Side-chain swaps in a nanobody against a DUF559 protein

The target is a DUF559 domain-containing protein from Pseudomonadota.

Target sequence: MPTWNPRNTKRARKLRNTATPAEQRLWQHLSRSQPGAKFSRQMPVGPWYADFLCRELKLVIELDGFSHDVQPDRDERRDADLRELGYHVLHFTNADVMNNTEGVVIAIQRKIADLRGLK

Starting nanobody, numbered sequentially along the chain: QVQLVETGGGLVQPGGSLRLSCTASGFTFSNYSMNWVRQAPGKGLEWLSGIHGYGAITKYVDSVKGRFTISRDNAKNTLYLQMNSLQPDDTAVYFCARDKGFAPGSIDGLGYWGQGTQVTVSS

Predicted structure:
Amino acid sequence: MPTWNPRNTKRARKLRNTATPAEQRLWQHLSRSQPGAKFSRQMPVGPWYADFLCRELKLVIELDGFSHDVQPDRDERRDADLRELGYHVLHFTNADVMNNTEGVVIAIQRKIADLRGLK
Amino acid sequence: QVQLVETGGGLVQPGGSLRLSCTASGFTFSNYSMNWVRQAPGKGLEWLSGIHGYGAITKYVDSVKGRFTISRDNAKNTLYLQMNSLQPDDTAVYFCARDKGFAPGSIDGLGYWGQGTQVTVSS
């Protein structure tokens, strides 16, 4: 196992009060319950930090960089931990958010509808 | 047991169309990005297209963009590839593959594969 933890990197960024361009772009569309559910930013969930969290639906949105940090098992363990705690997780790349914001928002809205039992 | 089963391959003339299907079982289909990959005779694997679990984000390699359309039906646990304007160099075994969680864009990031379906485009 590597000795570093990607969540420590996100925590350090949060302590510096710095959001990535992709986080800022997506927040413009998630804030004020715009997608039909309330989201909060940078929320702890168990041993992890969620980029965006809807507590009502237990829905986590994660923005992952493409540069792949050579941690292929990180996403599997993280998703397994979150699922065991009862959370649902959607992943998007930073590139998807910046280059296809509409598609990301639509996918989030579809997941919200799915979780509420809507068609 | 993760299973992926491709169907819909066959023989077509140049300019023809085929629709491939991939039926998934053994996992929560909507949680995963799905992909199509092909292997032409004597060649390596070529990633063609991918689709996010909720379907609003699709990606294509340039050589098939405009001719191939990836889609999915999460209620039926089925992935599709509509292939139009087929040419002889599209001849290959076509595989559907599930990402190994959320790992970005490499063949090594595709954790589970189907058996493949043969597509032959013959003049």

All structures and binding outcomes here are computed predictions, not experimental measurements.

How does the starting nanobody respond to I57A+K100V+F102K, in CDR2 and CDR3? It is predicted to bind far worse. Originally, I57 rests against target F92, D96, G103 and V104, K100 grazes target E76, and F102 meets target D75. The variant cannot be placed reliably, and the effects of its swaps cannot be separated.

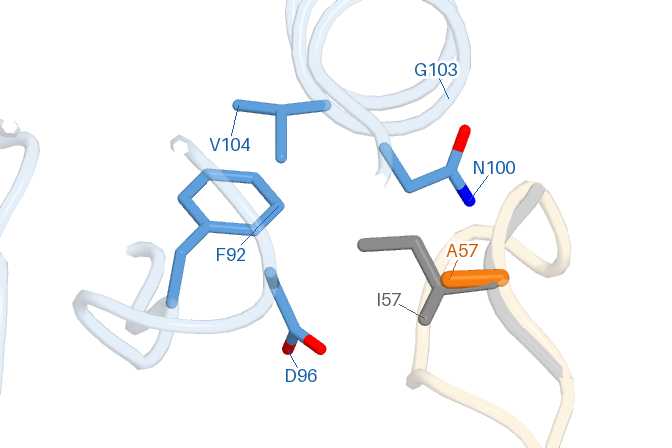
I57A overlaid on the earlier pose, with the old side chain gray, the new one orange, and target F92, D96, N100, G103 and V104 blue. Here and below, any dashes link polar atoms that lie close in one sampled model; the discussion ignores those that don't recur across predictions.

What does I57V do alone? It too is far inferior to the start by the score, with no dependable pose. Valine is just one carbon smaller than isoleucine, which suggests that the largely nonpolar patch around target F92 and V104 needs to be filled closely.

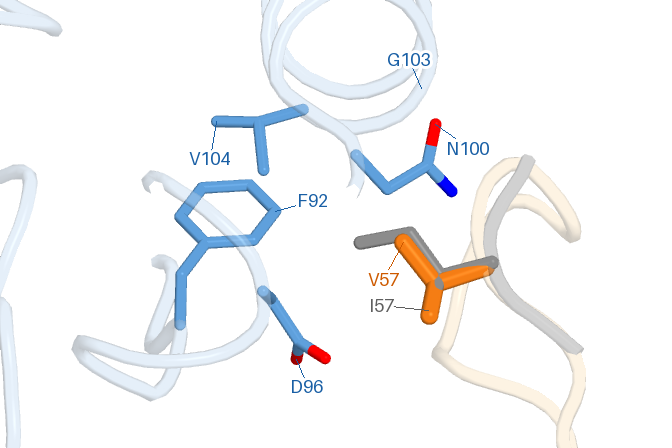
I57V overlaid on the earlier pose, beside target F92, D96, G103 and V104.

What follows from G53D+K100H+A103R, spanning CDR2 and CDR3? This variant is expected to be a much stronger binder and replaces the start as the incumbent. D53 lies against target L90, where glycine had no lasting contact. H100 settles onto target E76, which lysine only grazed, and R103 brushes target V70 and D75. The added packing may outweigh binder Y54 losing target A107, though no single swap can be credited.

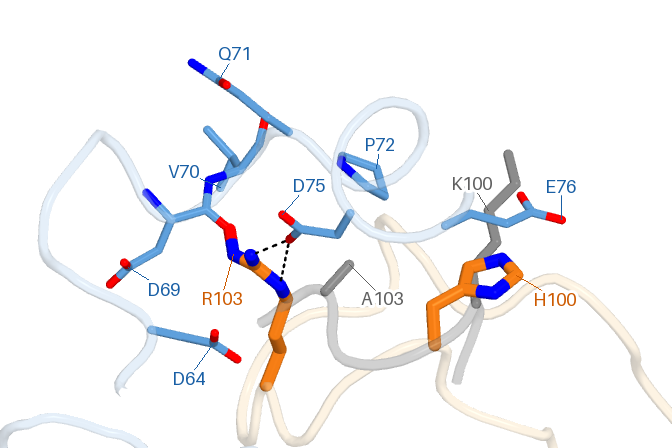
A103R and K100H near target V70, P72, D75 and E76, with the old binder overlaid on the new pose.

How does D99P in CDR3 fare? It is computed to be favorable and is carried forward. Neither residue keeps contact with the target, but binder Y54 regains target A107 and binder F102 gains target D79 and R83, while binder H100 loses its packing on target E76. Proline restricts the backbone, so it may act by shaping the loop.

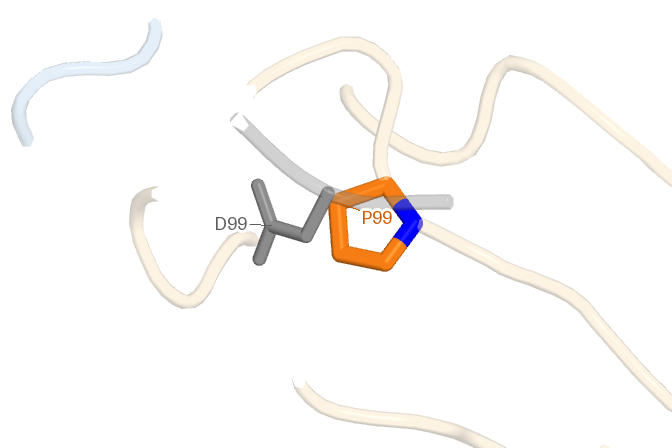
D99P, with no target residue near enough to be drawn.

What is the effect of N31D+R103S+P104I, in CDR1 and CDR3? The variant is predicted to bind better and becomes the incumbent. N31 only skimmed target R83 and K111, whereas the negative D31 forms salt bridges with both. R103, which by now bridged to target D64 and D75 but sat near the positive R78, gives way to a serine with no steady contact. I104 drops proline's faint touch on target D64 and H91.

Elsewhere, binder Y32 gains a hydrogen bond to target R83, and binder R98 a salt bridge to target E76. Binder F102 moves from target D79 and R83 to H91, and binder Y54 again leaves target A107. Better charge matching plausibly contributes to the net gain.

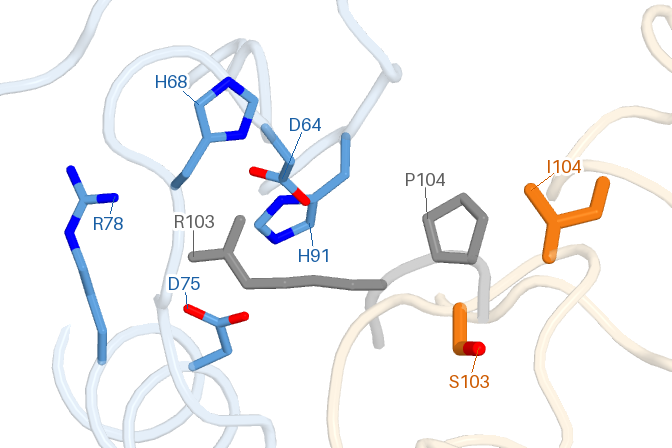
R103S and P104I beside target D64, H68, D75, R78 and H91.

What happens with G55D in CDR2? It is computed to be strongly unfavorable. Aspartate turns a glancing contact with target R110 into a salt bridge, but binder Y54 loses its backbone hydrogen bond to that arginine, and binder D31 loses target R83. Glycine may permit a loop shape worth more than the added charge pair.

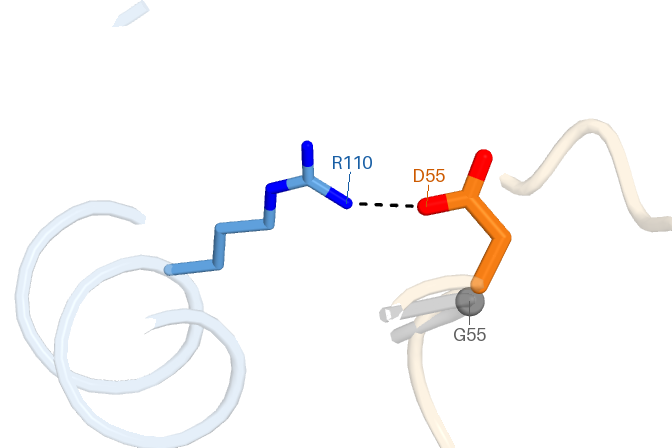
G55D beside target R110.

How does D53Y+G101R+F102Y compare with the incumbent? By the score, it is far inferior. Y53 spreads from target L90 onto H91, F92 and A107, and hydrogen-bonds to the H91 backbone. R101, replacing a scarcely engaged glycine, bridges to target D64 and D75 but approaches the like-charged R78. Y102 gains a hydrogen bond to target D96 while leaving D64 and F92. Meanwhile, binder H52 loses its own bond to the target H91 backbone, and binder Y54 loses target L90. The new contacts seem to displace more useful ones.

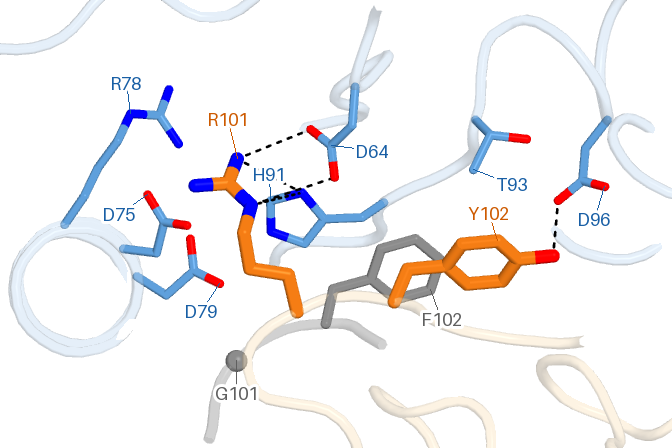
F102Y and G101R among target D64, D75, R78, H91, T93 and D96.

What about Y32D+I57V+Y112N, with a swap in each CDR? A much weaker binder is expected, and no reliable pose emerges. The swaps remove tyrosines that hydrogen-bond to target R83 and E76 and shorten the side chain on target F92. I57V was very costly alone in the starting design, so it may be enough to explain this result.

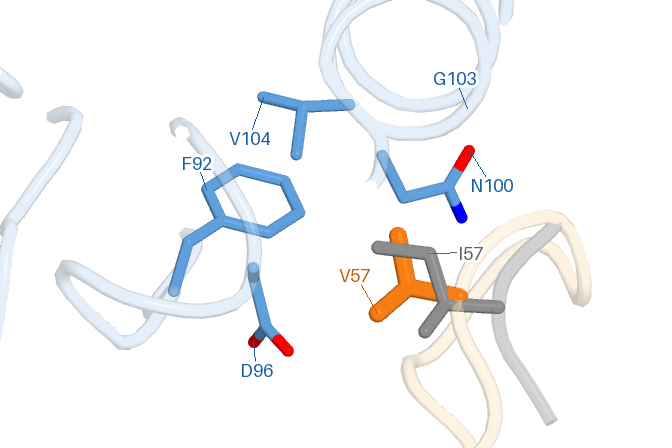
I57V beside target F92, D96, G103 and V104.

Where does D31Q+Y54S+H100Y rank? It is far inferior to the incumbent by the score, and its placement is uncertain. Glutamine lacks the charge behind the D31 salt bridges. Serine is too short to mimic Y54, which lies against target L90, R110, K111 and D114 and hydrogen-bonds to K111 and D114. Tyrosine replaces a histidine fitted against target P72 and bonded to E76. Any of these could matter.

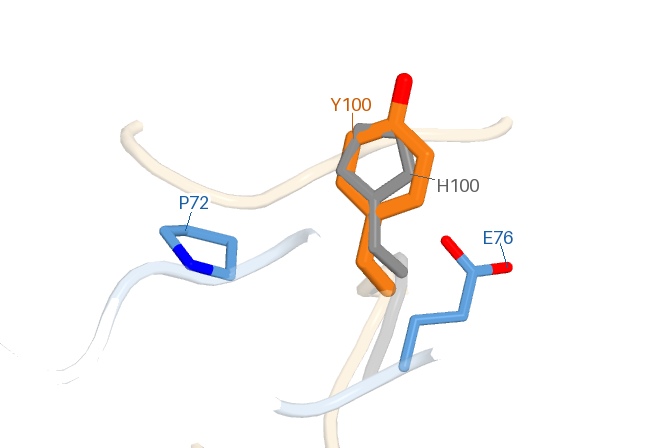
H100Y overlaid on the earlier pose, near target P72 and E76.

What does Y54H in CDR2 do by itself? The nanobody is predicted to bind far worse and has no convincing pose. Histidine is aromatic but shorter and more polar than tyrosine, so it probably cannot both cover target L90 and reach K111 and D114.

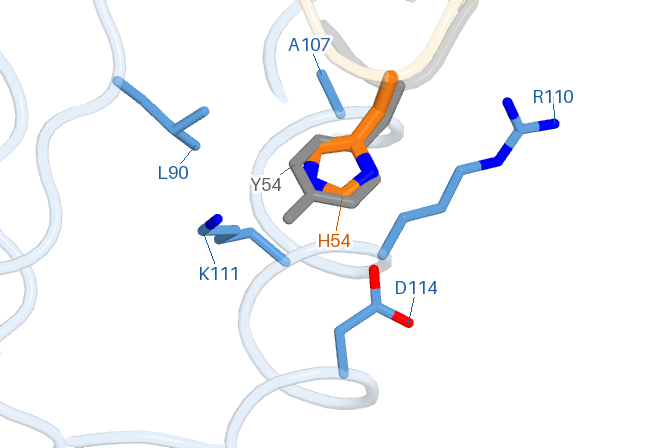
Y54H among target L90, A107, R110, K111 and D114.

How does D31N+Y54H+Y112F turn out? The combination is computed to be highly unfavorable, with no trustworthy pose. Y54H may suffice to explain that. The accompanying swaps also remove the charge paired with target R83 and K111 and the hydroxyl available to target E76, but their separate costs are unknown.

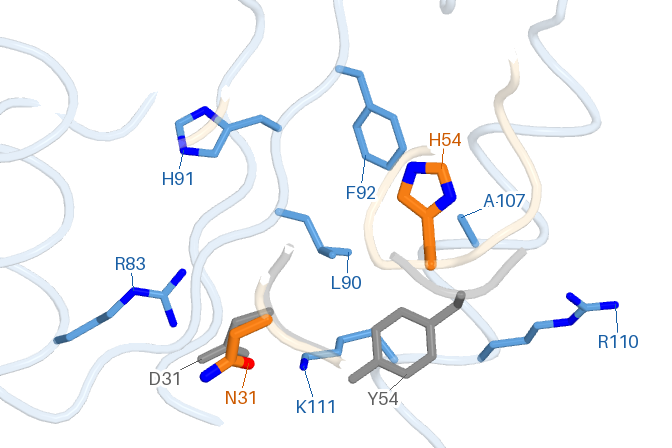
Y54H and D31N near target R83, L90, R110 and K111.

What comes of A56R in CDR2? This variant is expected to be a far weaker binder. Alanine's methyl group tucks against I106 and A107 on a target helix, whereas the arginine variant cannot be positioned with confidence. A long, charged side chain probably does not fit this close, nonpolar contact.

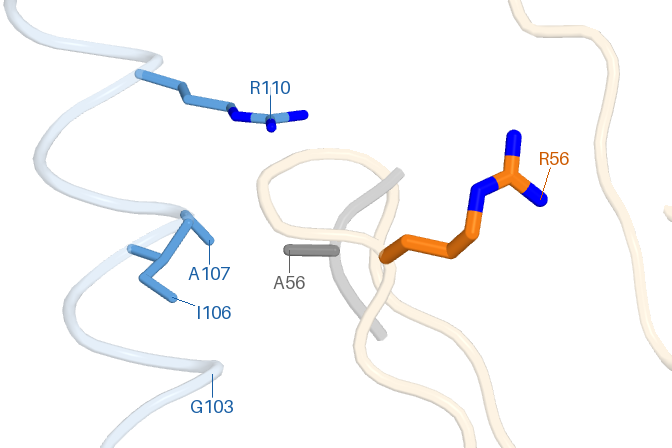
A56R beside target G103, I106, A107 and R110.

How does the incumbent respond to S30T+Y54H+Y112R? Predicted binding is much worse, and the pose is unresolved. S30 only brushed target D114, while Y112 hydrogen-bonded to target E76. Arginine could in principle pair with that glutamate, but with Y54H present the result says little about either accompanying swap.

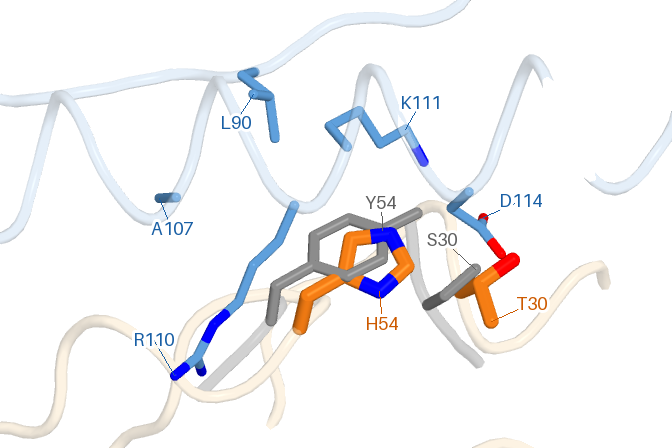
Y54H and S30T near target L90, R110, K111 and D114.

What is the result of F102Y alone, in CDR3? It is inferior by the score. Phenylalanine lies across target strand residues D64, H91, F92 and T93, while tyrosine keeps only H91. The added hydroxyl may keep the ring from seating in the same way.

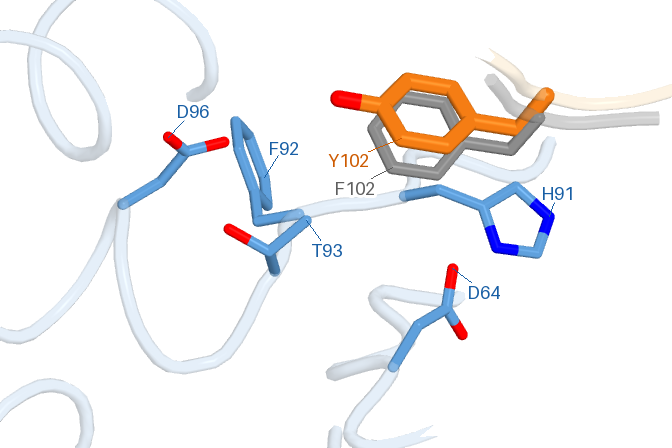
F102Y beside target D64, H91, F92, T93 and D96.

And what of H100K+G101K+F102Y, adjacent swaps in CDR3? Together they are computed to be very unfavorable. K100 merely grazes target E76, giving up histidine's packing and hydrogen bond. K101 reaches target D75, and Y102 keeps target H91 and T93 and bonds to D96. The salt bridges from binder D31 to target R83 and from binder R98 to target E76 disappear, suggesting that extra positive charge near this acidic surface cannot offset a disturbed fit.

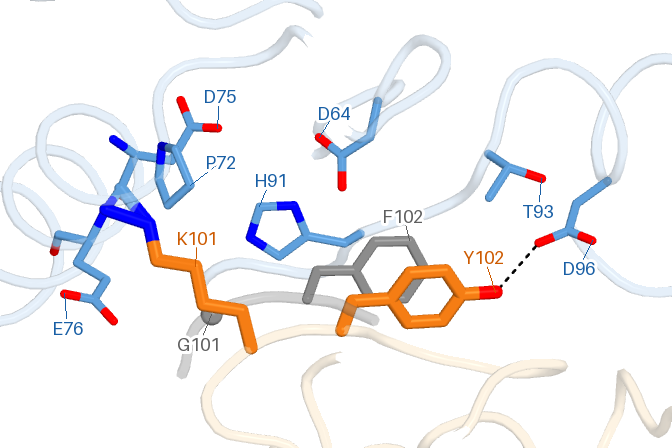
F102Y and G101K near target D64, D75, E76, H91, T93 and D96.

How does Y54W+F102I+Y112F perform? It is predicted to bind far worse, with no credible pose. Y54 and Y112 both lose their hydroxyls, position 54 grows bulkier, and a branched chain replaces the ring on target H91. Staying hydrophobic is apparently not enough, although the individual effects are unresolved.

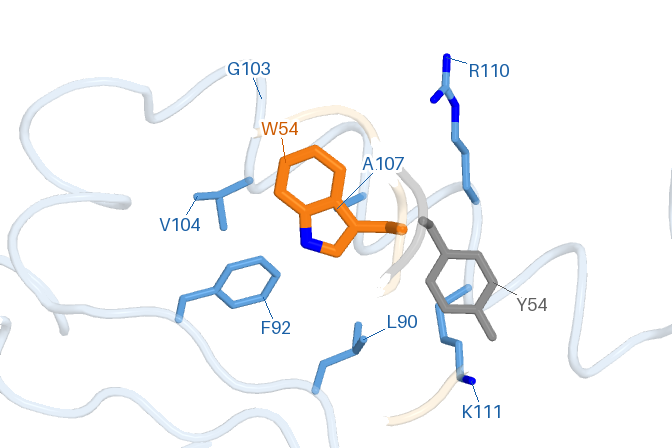
Y54W among target L90, F92, A107, R110 and K111.

What does F102L do? It is expected to make a much weaker binder. Leucine retains target H91 but loses D64, F92 and T93, and binder R98 no longer bridges to target E76. Alongside the milder setback from tyrosine, this suggests that the site prefers a flat ring without a hydroxyl.

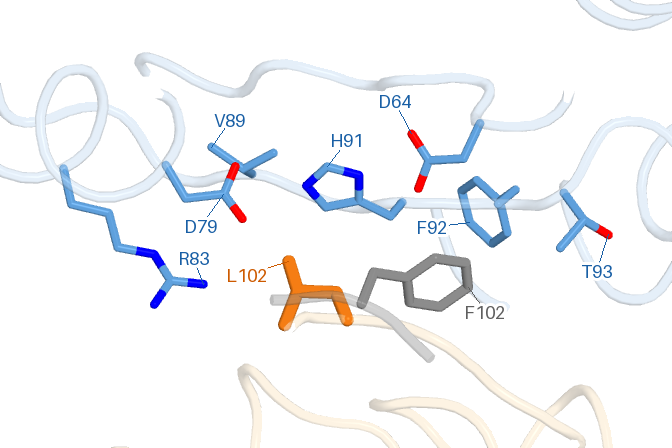
F102L beside target D64, H91, F92 and T93.

The best design overall carries N31D+G53D+D99P+K100H+A103S+P104I and is predicted to bind far better than the start.

Its sequence is: QVQLVETGGGLVQPGGSLRLSCTASGFTFSDYSMNWVRQAPGKGLEWLSGIHDYGAITKYVDSVKGRFTISRDNAKNTLYLQMNSLQPDDTAVYFCARPHGFSIGSIDGLGYWGQGTQVTVSS

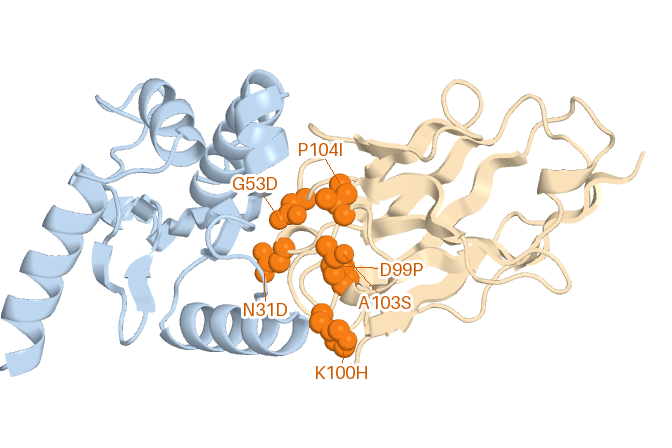
The final complex, with the target pale blue, the binder pale orange, and side chains that differ from the start as orange spheres.

Against this target, the predictions favor a closely fitted CDR2: tyrosine at 54 for target L90, R110, K111 and D114, glycine at 55, a small side chain at 56 against the helix, and isoleucine at 57 over target F92 and V104. In CDR3 they favor proline at 99, probably for loop shape, and phenylalanine at 102 across the target strands. Single swaps support each of these preferences.

Modelled contacts and combined swaps give less direct support for the rest. Binder D31 pairs with target R83 and K111, and binder K59 and R98 pair with target D96 and E76, respectively. Binder D53 rests on target L90. Hydrogen bonds run from binder Y32 to target R83, from binder H52 to the target H91 backbone, and from binder H100 and Y112 to target E76. The predictions disfavor shrinking binder position 54 or 57, putting larger charged residues at 55 or 56, trading F102 for tyrosine or leucine, and adding contacts that displace established ones.